# Substitutions in a nanobody against an Iodobacter DUF2300 protein

A surface that mixes hydrophobic side chains with carboxylates poses a chemical problem: covering the former is favorable, but stripping water from the latter is costly. The largely helical site considered here, on a DUF2300 domain-containing protein from an unclassified Iodobacter, was such a surface, with leucine and isoleucine lying among glutamates and threonines.

Target sequence: MSSYISMPSPRMRLHAWAQLPTLLLLISSALAREPVCLPRPDIQQKLATLAKGWHGRLSHEEGYAPPTAFTVCQLHSGLPYADHQLQRIYIRNLAGVNDEITLAHEYLHLAFSHHPRGRNETFIETMALSLVESP

Starting binder, a 116-residue nanobody (VHH): EVQLVESGGGQVETGGSLRLSCQASGSGVDKPVMAWFRQRPGKEREFVATISPGGGSTTYGSSVKGRFTISRDNAKSTVYLQMNSLKPEDTAVYYCYAFVGRARSWGQGTQVTVSS

The predicted pose of the binder on its target:
């Protein structure tokens, strides 16, 4: 059973604490680096081809703005996600229909990133299912 | 976590009809995205139909459009697939699918066999 979460950026919910431990956590959090992107050009090329085919279907959807550039990155742990600020998609693999739905789902987070629909998991998953049917 | 139970599969002759049901249960079952997939012999699992949480939007695979109808009864947490004008190529295991709380759930499948 697959669980999957899309986040537009790494979670930077690091909070100040009242005492010395709070200050140390803030300093530690401020030194956190951007996630590493180990490029997956194989998946990137497949997605670029799929996105061309999806454009006709998506161009009629309110809020659609295809990303002009993005990178597909190897996910090492956790659930797949998209980072719209860095224009990245993190995915573990592309094997079978679950991964195809995931790839479409994360692409749609980028493609609708400037519209509230891009934060609506129900809309995104519904659209991803329709895209997997109509490559 | 959502549990899905399919029913209504069986054998039917070409041109016949069947109605599949899928009942969803479990915590957090609040208007999931529901869909049907199928796996034909020797083929990969493929999309059949999906229905929006409110039931107002449906999408169908090209090979079933016009013959199959997906519907839902949210009071019963149930999704249906009405399959009309069945063909031998519709023979498959049909899987119910649900998406809620960013999790995907799959049923165990129900066999549909369409004889010539």
């Amino acid at each position: 059973m697959s669980s999957y979460i899309s986040m537009p950026s790494p979670r930077m919910r690091l909070h100040a604490w009242a005492q010395l431990p709070t200050l140390l956590l803030l300093i530690s959090s401020a030194l956190a680096r951007e996630p590493v992107c180990l490029p997956r050009p194989d998946i990137q090329q497949k997605l670029a081809t799929l996105a061309k085919g999806w454009h006709g279907r998506l161009s009629h959807e309110e809020g659609y703005a295809p990303p002009t550039a993005f990178t597909v990155c190897q996910l090492h742990s956790g659930l797949p996600y998209a980072d719209h600020q860095l224009q990245r998609i993190y995915i573990r693999n592309l094997a079978g229909v679950n991964d195809e739905i995931t790839l479409a789902h994360e692409y749609l987070h980028l493609a609708f990133s400037h519209h509230p629909r891009g934060r609506n998991e129900t809309f995104i998953e519904t659209m991803a299912l329709s895209l997997v049917e109509s490559p | 976590e959502v549990q899905l139970v399919e029913s209504g599969g069986g054998q039917v002759e070409t041109g016949g009809s069947l109605r599949l049901s899928c009942q969803a249960s479990g915590s957090g079952v609040d208007k999931p995205v529901m869909a049907w997939f199928r796996q034909r012999p020797g083929k990969e699992r493929e999309f059949v139909a999906t229905i929006s949480p409110g039931g107002g939007s449906t999408t169908y695979g090209s090979s079933v459009k016009g013959r199959f109808t997906i519907s839902r009864d949210n009071a019963k947490s149930t999704v249906y697939l009405q399959m009309n004008s069945l063909k031998p190529e519709d023979t498959a295991v049909y899987y119910c699918y649900a998406f809620v709380g960013r999790a995907r759930s799959w049923g165990q499948g129900t066999q549909v066999t369409v004889s010539s």

Numbering runs sequentially along each chain and follows no antibody scheme. Every structure and effect described here was computed by a prediction model, not measured.

In the starting design, binder framework residues Phe37 and Phe47 rested against target Leu129, while binder Val33 and Pro53 met target Thr122. The binder's CDR3 faced the acidic residues: Tyr97, Phe99 and Arg104 surrounded target Glu125, and Arg102 paired with target Glu121. This design served as the first lead, and each variant was made from and compared with the current lead.

1. The substitution p.Tyr97Glu was predicted to be strongly affinity-reducing. Binder Tyr97 had hydrogen-bonded to target Glu125 and rested on target Leu129. With glutamate in its place, the binder could not be positioned reliably, so there were no new contacts to interpret. Exchanging an aromatic ring for a negative charge beside Glu125 probably both removed packing and introduced repulsion. The starting design was kept.

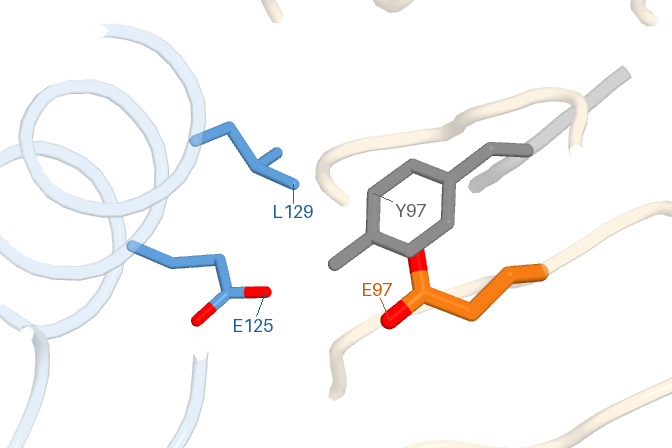
Close-up of p.Tyr97Glu, with the old side chain in gray, the new one in orange and target Glu125 and Leu129 in blue. In every panel, a dashed line is a polar contact in that particular model; the description keeps to bonds found in a majority of the models.

2. Upon p.Arg104Tyr, the complex was predicted to form about as readily as before. Binder Arg104 had made a salt bridge to target Glu125, a hydrogen bond to target Thr102 and a contact with target Ile101. The tyrosine instead lay against target Asn98, and the binder shifted, bringing its Phe47 onto target Ser130 and its Tyr97 onto target Ile101. This new packing may have offset the lost polar bonds. The substitution was not retained.

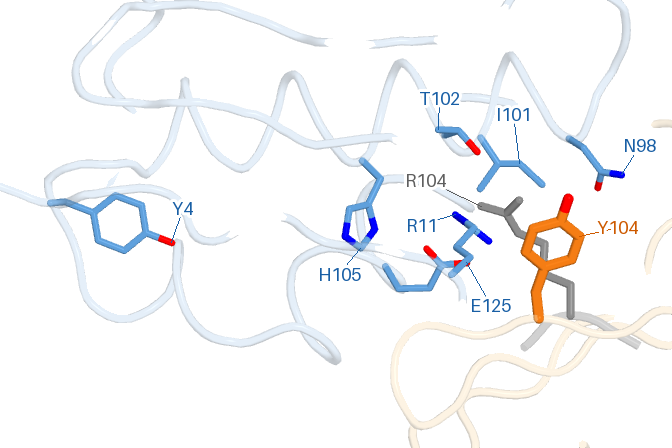
Close-up of p.Arg104Tyr with target residues including Asn98, Ile101, Thr102 and Glu125.

3. The p.Tyr97Phe/p.Arg102Lys variant was set against the current lead, and its predicted binding was superior. Binder Phe97 stayed on target Leu129 but lacked the hydroxyl that had bonded to target Glu125, while binder Lys102 touched target Glu121 without the former salt bridge. These losses did not explain the gain. The hydroxyl may have cost more to desolvate than its bond repaid, but neither substitution was tested alone. This variant became the current lead.

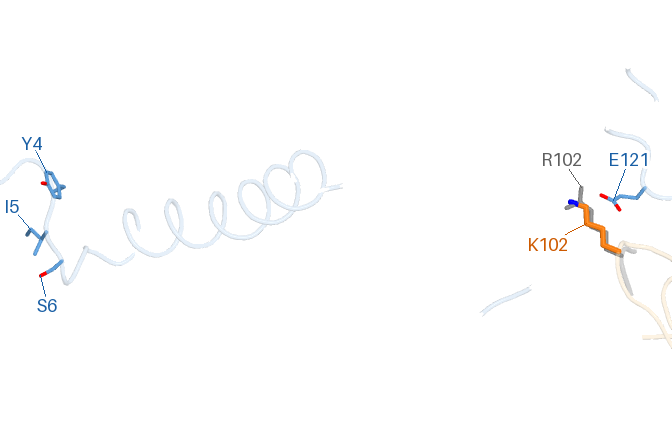
Close-up of p.Arg102Lys with target Tyr4, Ile5, Ser6 and Glu121.

4. In the p.Thr50Ile/p.Pro53Phe variant, the modelled interaction was weakened. Within the binder's CDR2, Ile50 kept the threonine's contact with target Leu129 and reached target Thr126, but Phe53 found no lasting partner where proline had met target Thr122. Binder Val33, Thr59 and Phe99 also lost contacts, although the framework gained some at target Val132 and Ser134. Removing the rigid proline may have unsettled the loop, though the isoleucine could also have been responsible. Both substitutions were dropped.

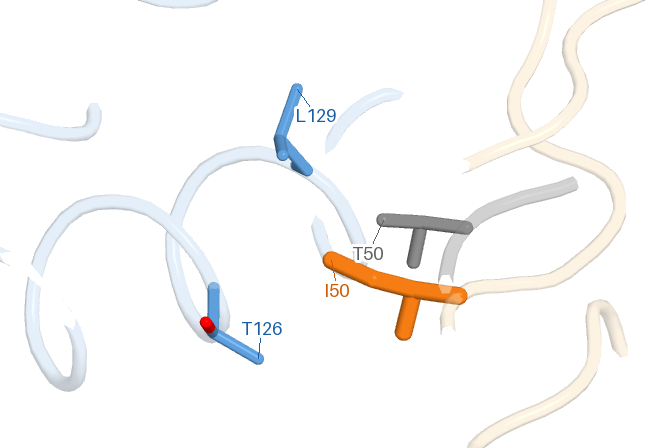
Close-up of p.Thr50Ile with target Thr126 and Leu129.

5. The pair p.Phe99Tyr/p.Lys102Arg was predicted to be an improvement. Binder Tyr99 still lay against target Glu125 and now hydrogen-bonded to target Glu121, with which the restored Arg102 again formed a salt bridge. A hydroxyl on an existing ring can satisfy a carboxylate without sacrificing packing, although its share of the gain was not isolated. Binder Phe37 and Glu46 also reached target Val132 and Ser134, respectively, and binder Phe47 made a main-chain hydrogen bond with Val132, while binder Thr50 and Thr59 lost their packing. The new lead carried Phe97 and Tyr99 as its only differences from the start.

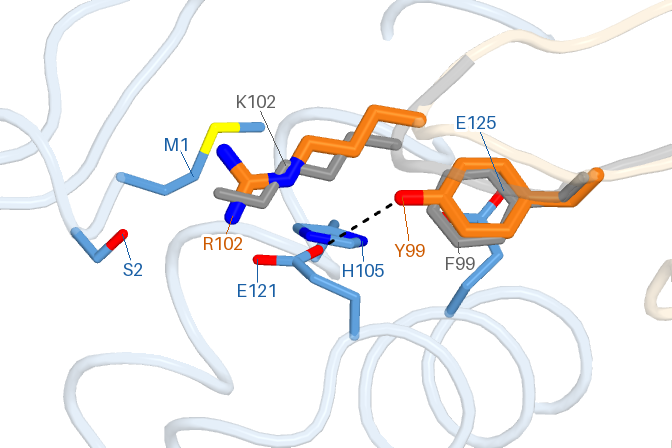
Close-up of p.Phe99Tyr/p.Lys102Arg with target residues including His105, Glu121 and Glu125.

6. After p.Val33Thr/p.Thr50Glu, the binder was expected to hold the target far more loosely than the current lead did. In CDR1, Thr33 lost the valine's contact with target Thr122. Binder position 50, previously just grazing target Thr126 and Leu129, now hydrogen-bonded to Thr122, but in a different binding orientation. Either added polarity at 33 or another acid facing this acidic site could have disfavored the earlier arrangement. The lead was unchanged.

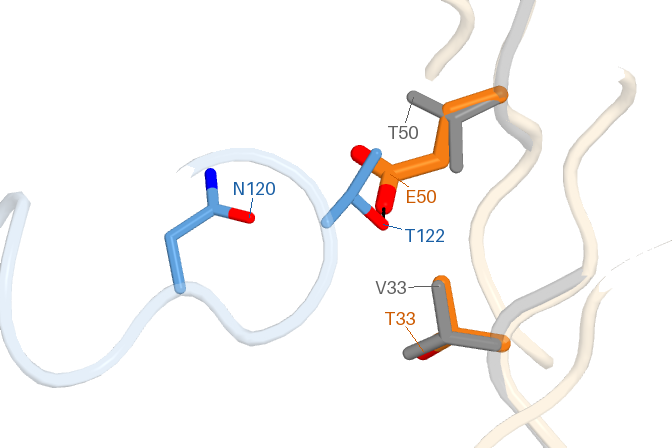
Close-up of p.Val33Thr/p.Thr50Glu with target Asn120 and Thr122, the old binder superimposed on the new pose.

7. The substitution p.Phe97Glu was computed to be strongly affinity-reducing. The ring's contact with target Leu129 disappeared, and binder Glu97 sat close to the like charge of target Glu125. New contacts elsewhere, including a hydrogen bond from binder Tyr99 to target His105, did not compensate. This supported the inference from variant 1 that an acid here both forfeited packing and met repulsion. Phe97 was kept.

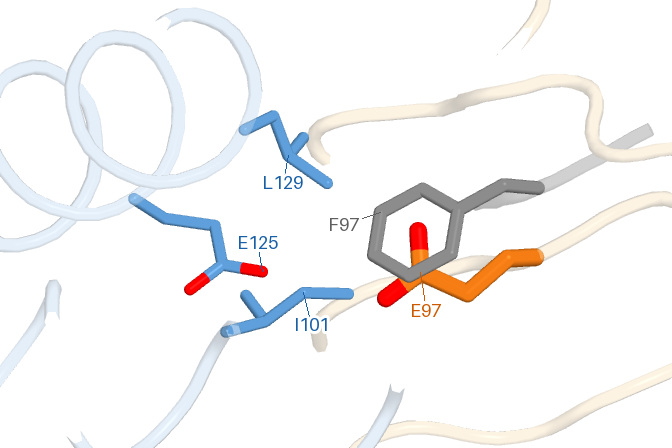
Close-up of p.Phe97Glu with target Ile101, Glu125 and Leu129.

8. Upon p.Thr59Tyr/p.Tyr99Thr, the modelled complex formed about as readily as that of the current lead. Binder Thr59 had only brushed target Ser130, whereas the larger Tyr59 spread across target Thr126, Met127 and Ser130. Binder Thr99 hydrogen-bonded to target Glu125 in place of Glu121, and the framework contacts of Phe37 and Phe47 with target Val132 were lost. Gains and losses may have cancelled, and neither substitution was carried forward.

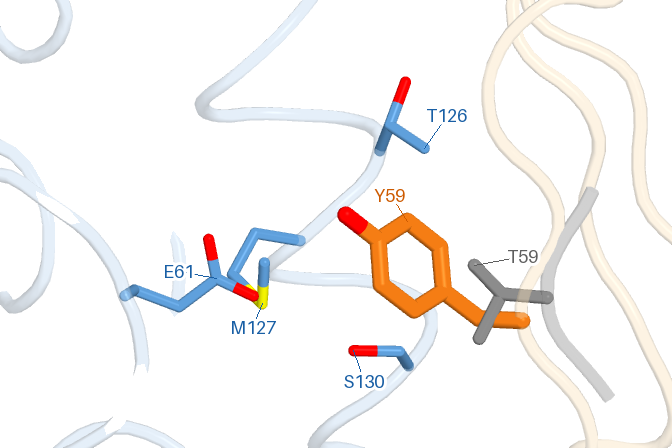
Close-up of p.Thr59Tyr with target Glu61, Thr126, Met127 and Ser130.

9. When p.Pro53Asn/p.Tyr99Asp was set against the current lead, its predicted binding was far inferior. Binder Pro53 had touched target Thr122, and binder Tyr99 had engaged target Glu121 and Glu125, but the variant gave no trustworthy binding geometry. An aspartate near those glutamates would plausibly be repelled, unlike the neutral residues tried at 99. Loss of the proline may have contributed too. The variant was set aside.

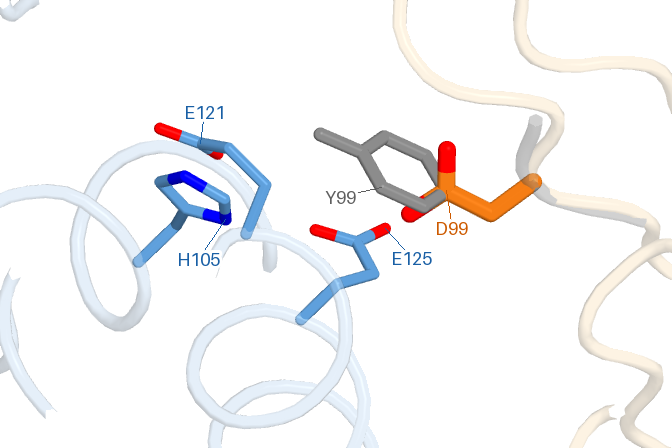
Close-up of p.Tyr99Asp with target His105, Glu121 and Glu125, the variant superimposed on the earlier design's pose.

10. In the p.Ala35Pro/p.Phe97Ser variant, the computed interaction was weakened. Binder Pro35 pressed on target Leu129, which alanine had scarcely reached, but the small, polar Ser97 made no persistent contact. Binder Phe47 also came off Leu129. The proline seemingly could not replace the lost aromatic cover, and it may itself have strained the backbone. The current lead stood.

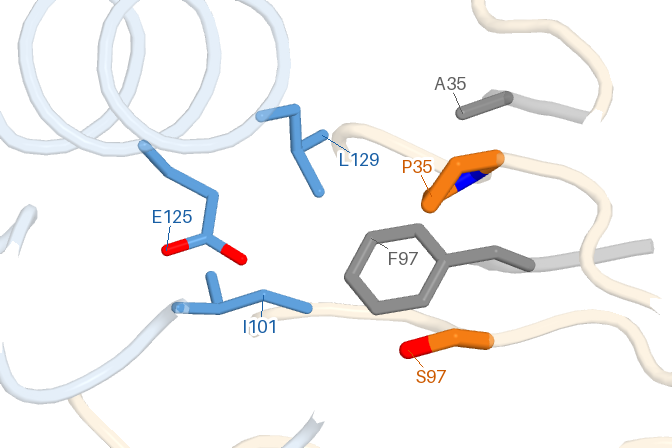
Close-up of p.Ala35Pro/p.Phe97Ser with target Ile101, Glu125 and Leu129.

11. The substitution p.Phe97Arg was predicted to be a major setback. Binder Arg97 formed a salt bridge with target Glu125 and a hydrogen bond to target Asn98, but it left target Leu129. The binder shifted and lost framework contacts with target Ser130, Val132 and Ser134. Since charges of both signs fared badly at 97, hydrophobic packing appeared to matter more there than charge complementarity. Phe97 stayed in the lead.

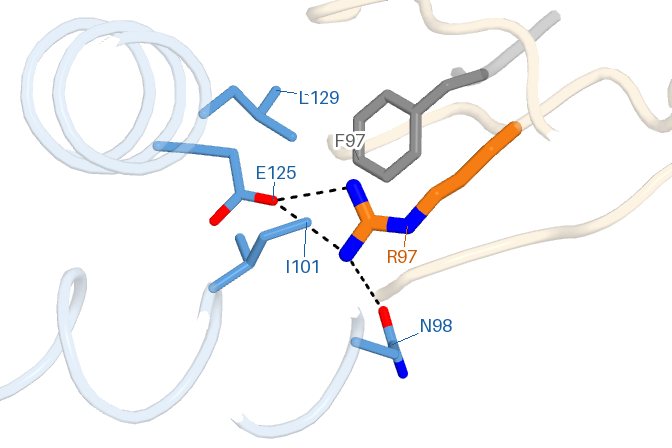
Close-up of p.Phe97Arg with target Asn98, Ile101, Glu125 and Leu129.

12. After p.Val33Ile, the binder was expected to hold the target more tightly than the current lead did. Binder Ile33 kept the valine's contact with target Thr122 and extended to target Glu125, with no contact changes elsewhere. The extra methylene probably filled a small gap, since even a glutamate offers nonpolar carbons to lean on. Made alone, this substitution could be credited with the gain, and it joined the lead.

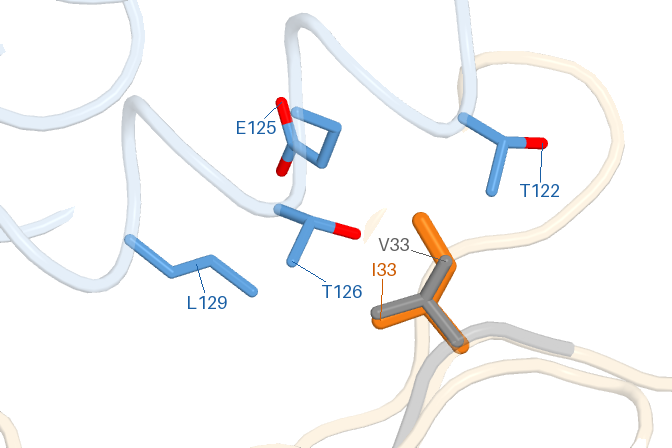
Close-up of p.Val33Ile with target Thr122, Glu125, Thr126 and Leu129.

13. The pair p.Arg102Leu/p.Arg104His was predicted to be affinity-reducing. Binder Arg102 had by now only marginal contact with the target, and its leucine replacement met target Ser2 and Leu79. Binder His104 still engaged target Asn98 and Ile101 but lacked the arginine's bonds to target Thr102 and Glu125. Binder Tyr99 also lost its hydrogen bond to target Glu121. Removing both positive charges probably suited the acidic site poorly, though the substitutions were not separated. Both arginines were kept.

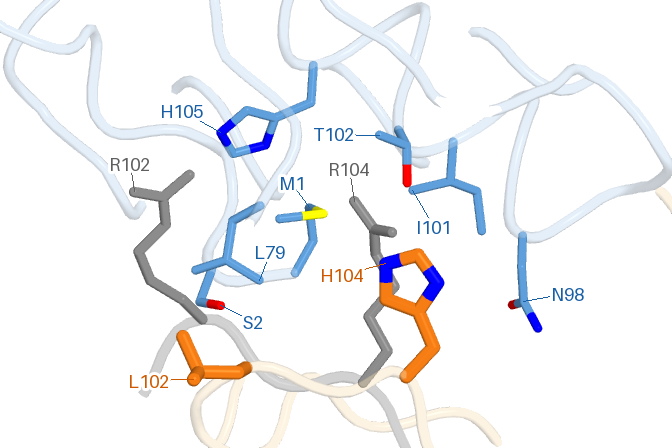
Close-up of p.Arg102Leu/p.Arg104His with target residues including Ser2, Leu79, Asn98, Ile101 and Thr102.

14. Upon p.Ala35Gly/p.Arg104Leu, the complex was predicted to form far less readily. No dependable arrangement of the two chains emerged. Leucine could not reproduce the polar bonds from binder Arg104 to target Asn98, Thr102 and Glu125, and glycine may have loosened the binder's backbone near target Leu129. Because tyrosine had been tolerated at 104 in an earlier background, loss of the arginine was not a sufficient explanation. The lead was unchanged.

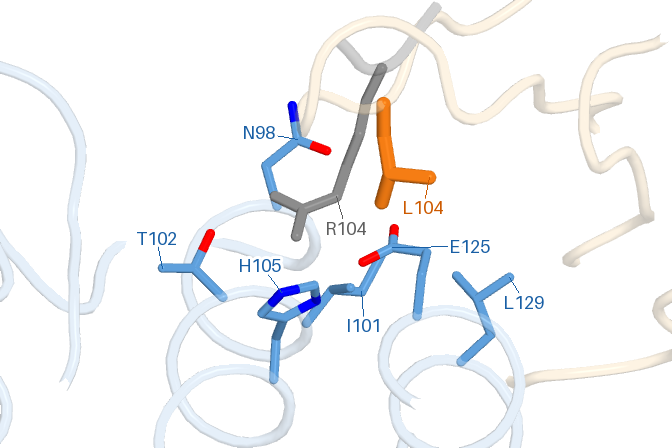
Close-up of p.Arg104Leu with target residues including Asn98, Ile101, Thr102 and Glu125, the variant superimposed on the earlier design's pose.

15. The p.Ala35Phe/p.Arg102Pro variant was compared with the current lead, and its modelled binding was far inferior. Both binder positions had made little contact before. Phe35 now lay on target Glu125, Thr126 and Leu129, and Pro102 on target Leu79 and Pro80. However, the binder moved, pulling its Phe37 off target Val97 and Ile101 and its Ile33 off target Glu125. The bulky ring may have acted as a wedge, or the proline may have reshaped CDR3. Neither was adopted.

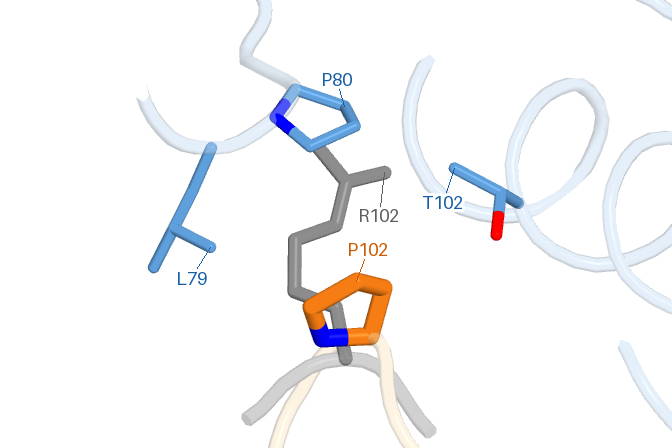
Close-up of p.Arg102Pro with target Leu79, Pro80 and Thr102, the old binder superimposed on the new pose.

The best design overall was variant 12, which carried p.Val33Ile/p.Tyr97Phe/p.Phe99Tyr. It was predicted to bind far better than the starting design, and its interface was modelled with confidence.

Final sequence: EVQLVESGGGQVETGGSLRLSCQASGSGVDKPIMAWFRQRPGKEREFVATISPGGGSTTYGSSVKGRFTISRDNAKSTVYLQMNSLKPEDTAVYYCFAYVGRARSWGQGTQVTVSS

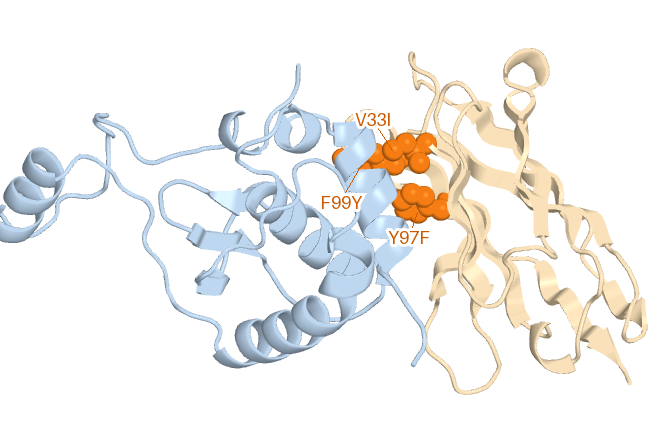
The whole final complex, with the target in pale blue, the binder in pale orange and the side chains that differ from the start as orange spheres.

For this target, the predictions favored a hydrophobic center bordered by hydrogen-bond donors. Binder Phe37, Phe47, Phe97 and Trp106 together covered target Val97, Ile101, Leu129 and Val132, although the framework residues among them were never varied. On the binder, position 97 did best with an uncharged aromatic ring, and position 33 with the slightly longer aliphatic chain of isoleucine. At the border, the best design used Tyr99 to bond to target Glu121 and Arg104 to reach target Asn98, Thr102 and Glu125, though each position tolerated a replacement in one context.

The predictions argued most clearly against a charge of either sign at binder position 97. With less certainty, because the substitutions came in pairs, they also disfavored acids at 50 or 99, replacing Ala35 or Pro53, and removing Arg102 and Arg104 together. A new salt bridge or a larger side chain brought no predicted gain when it came at the expense of the existing hydrophobic packing.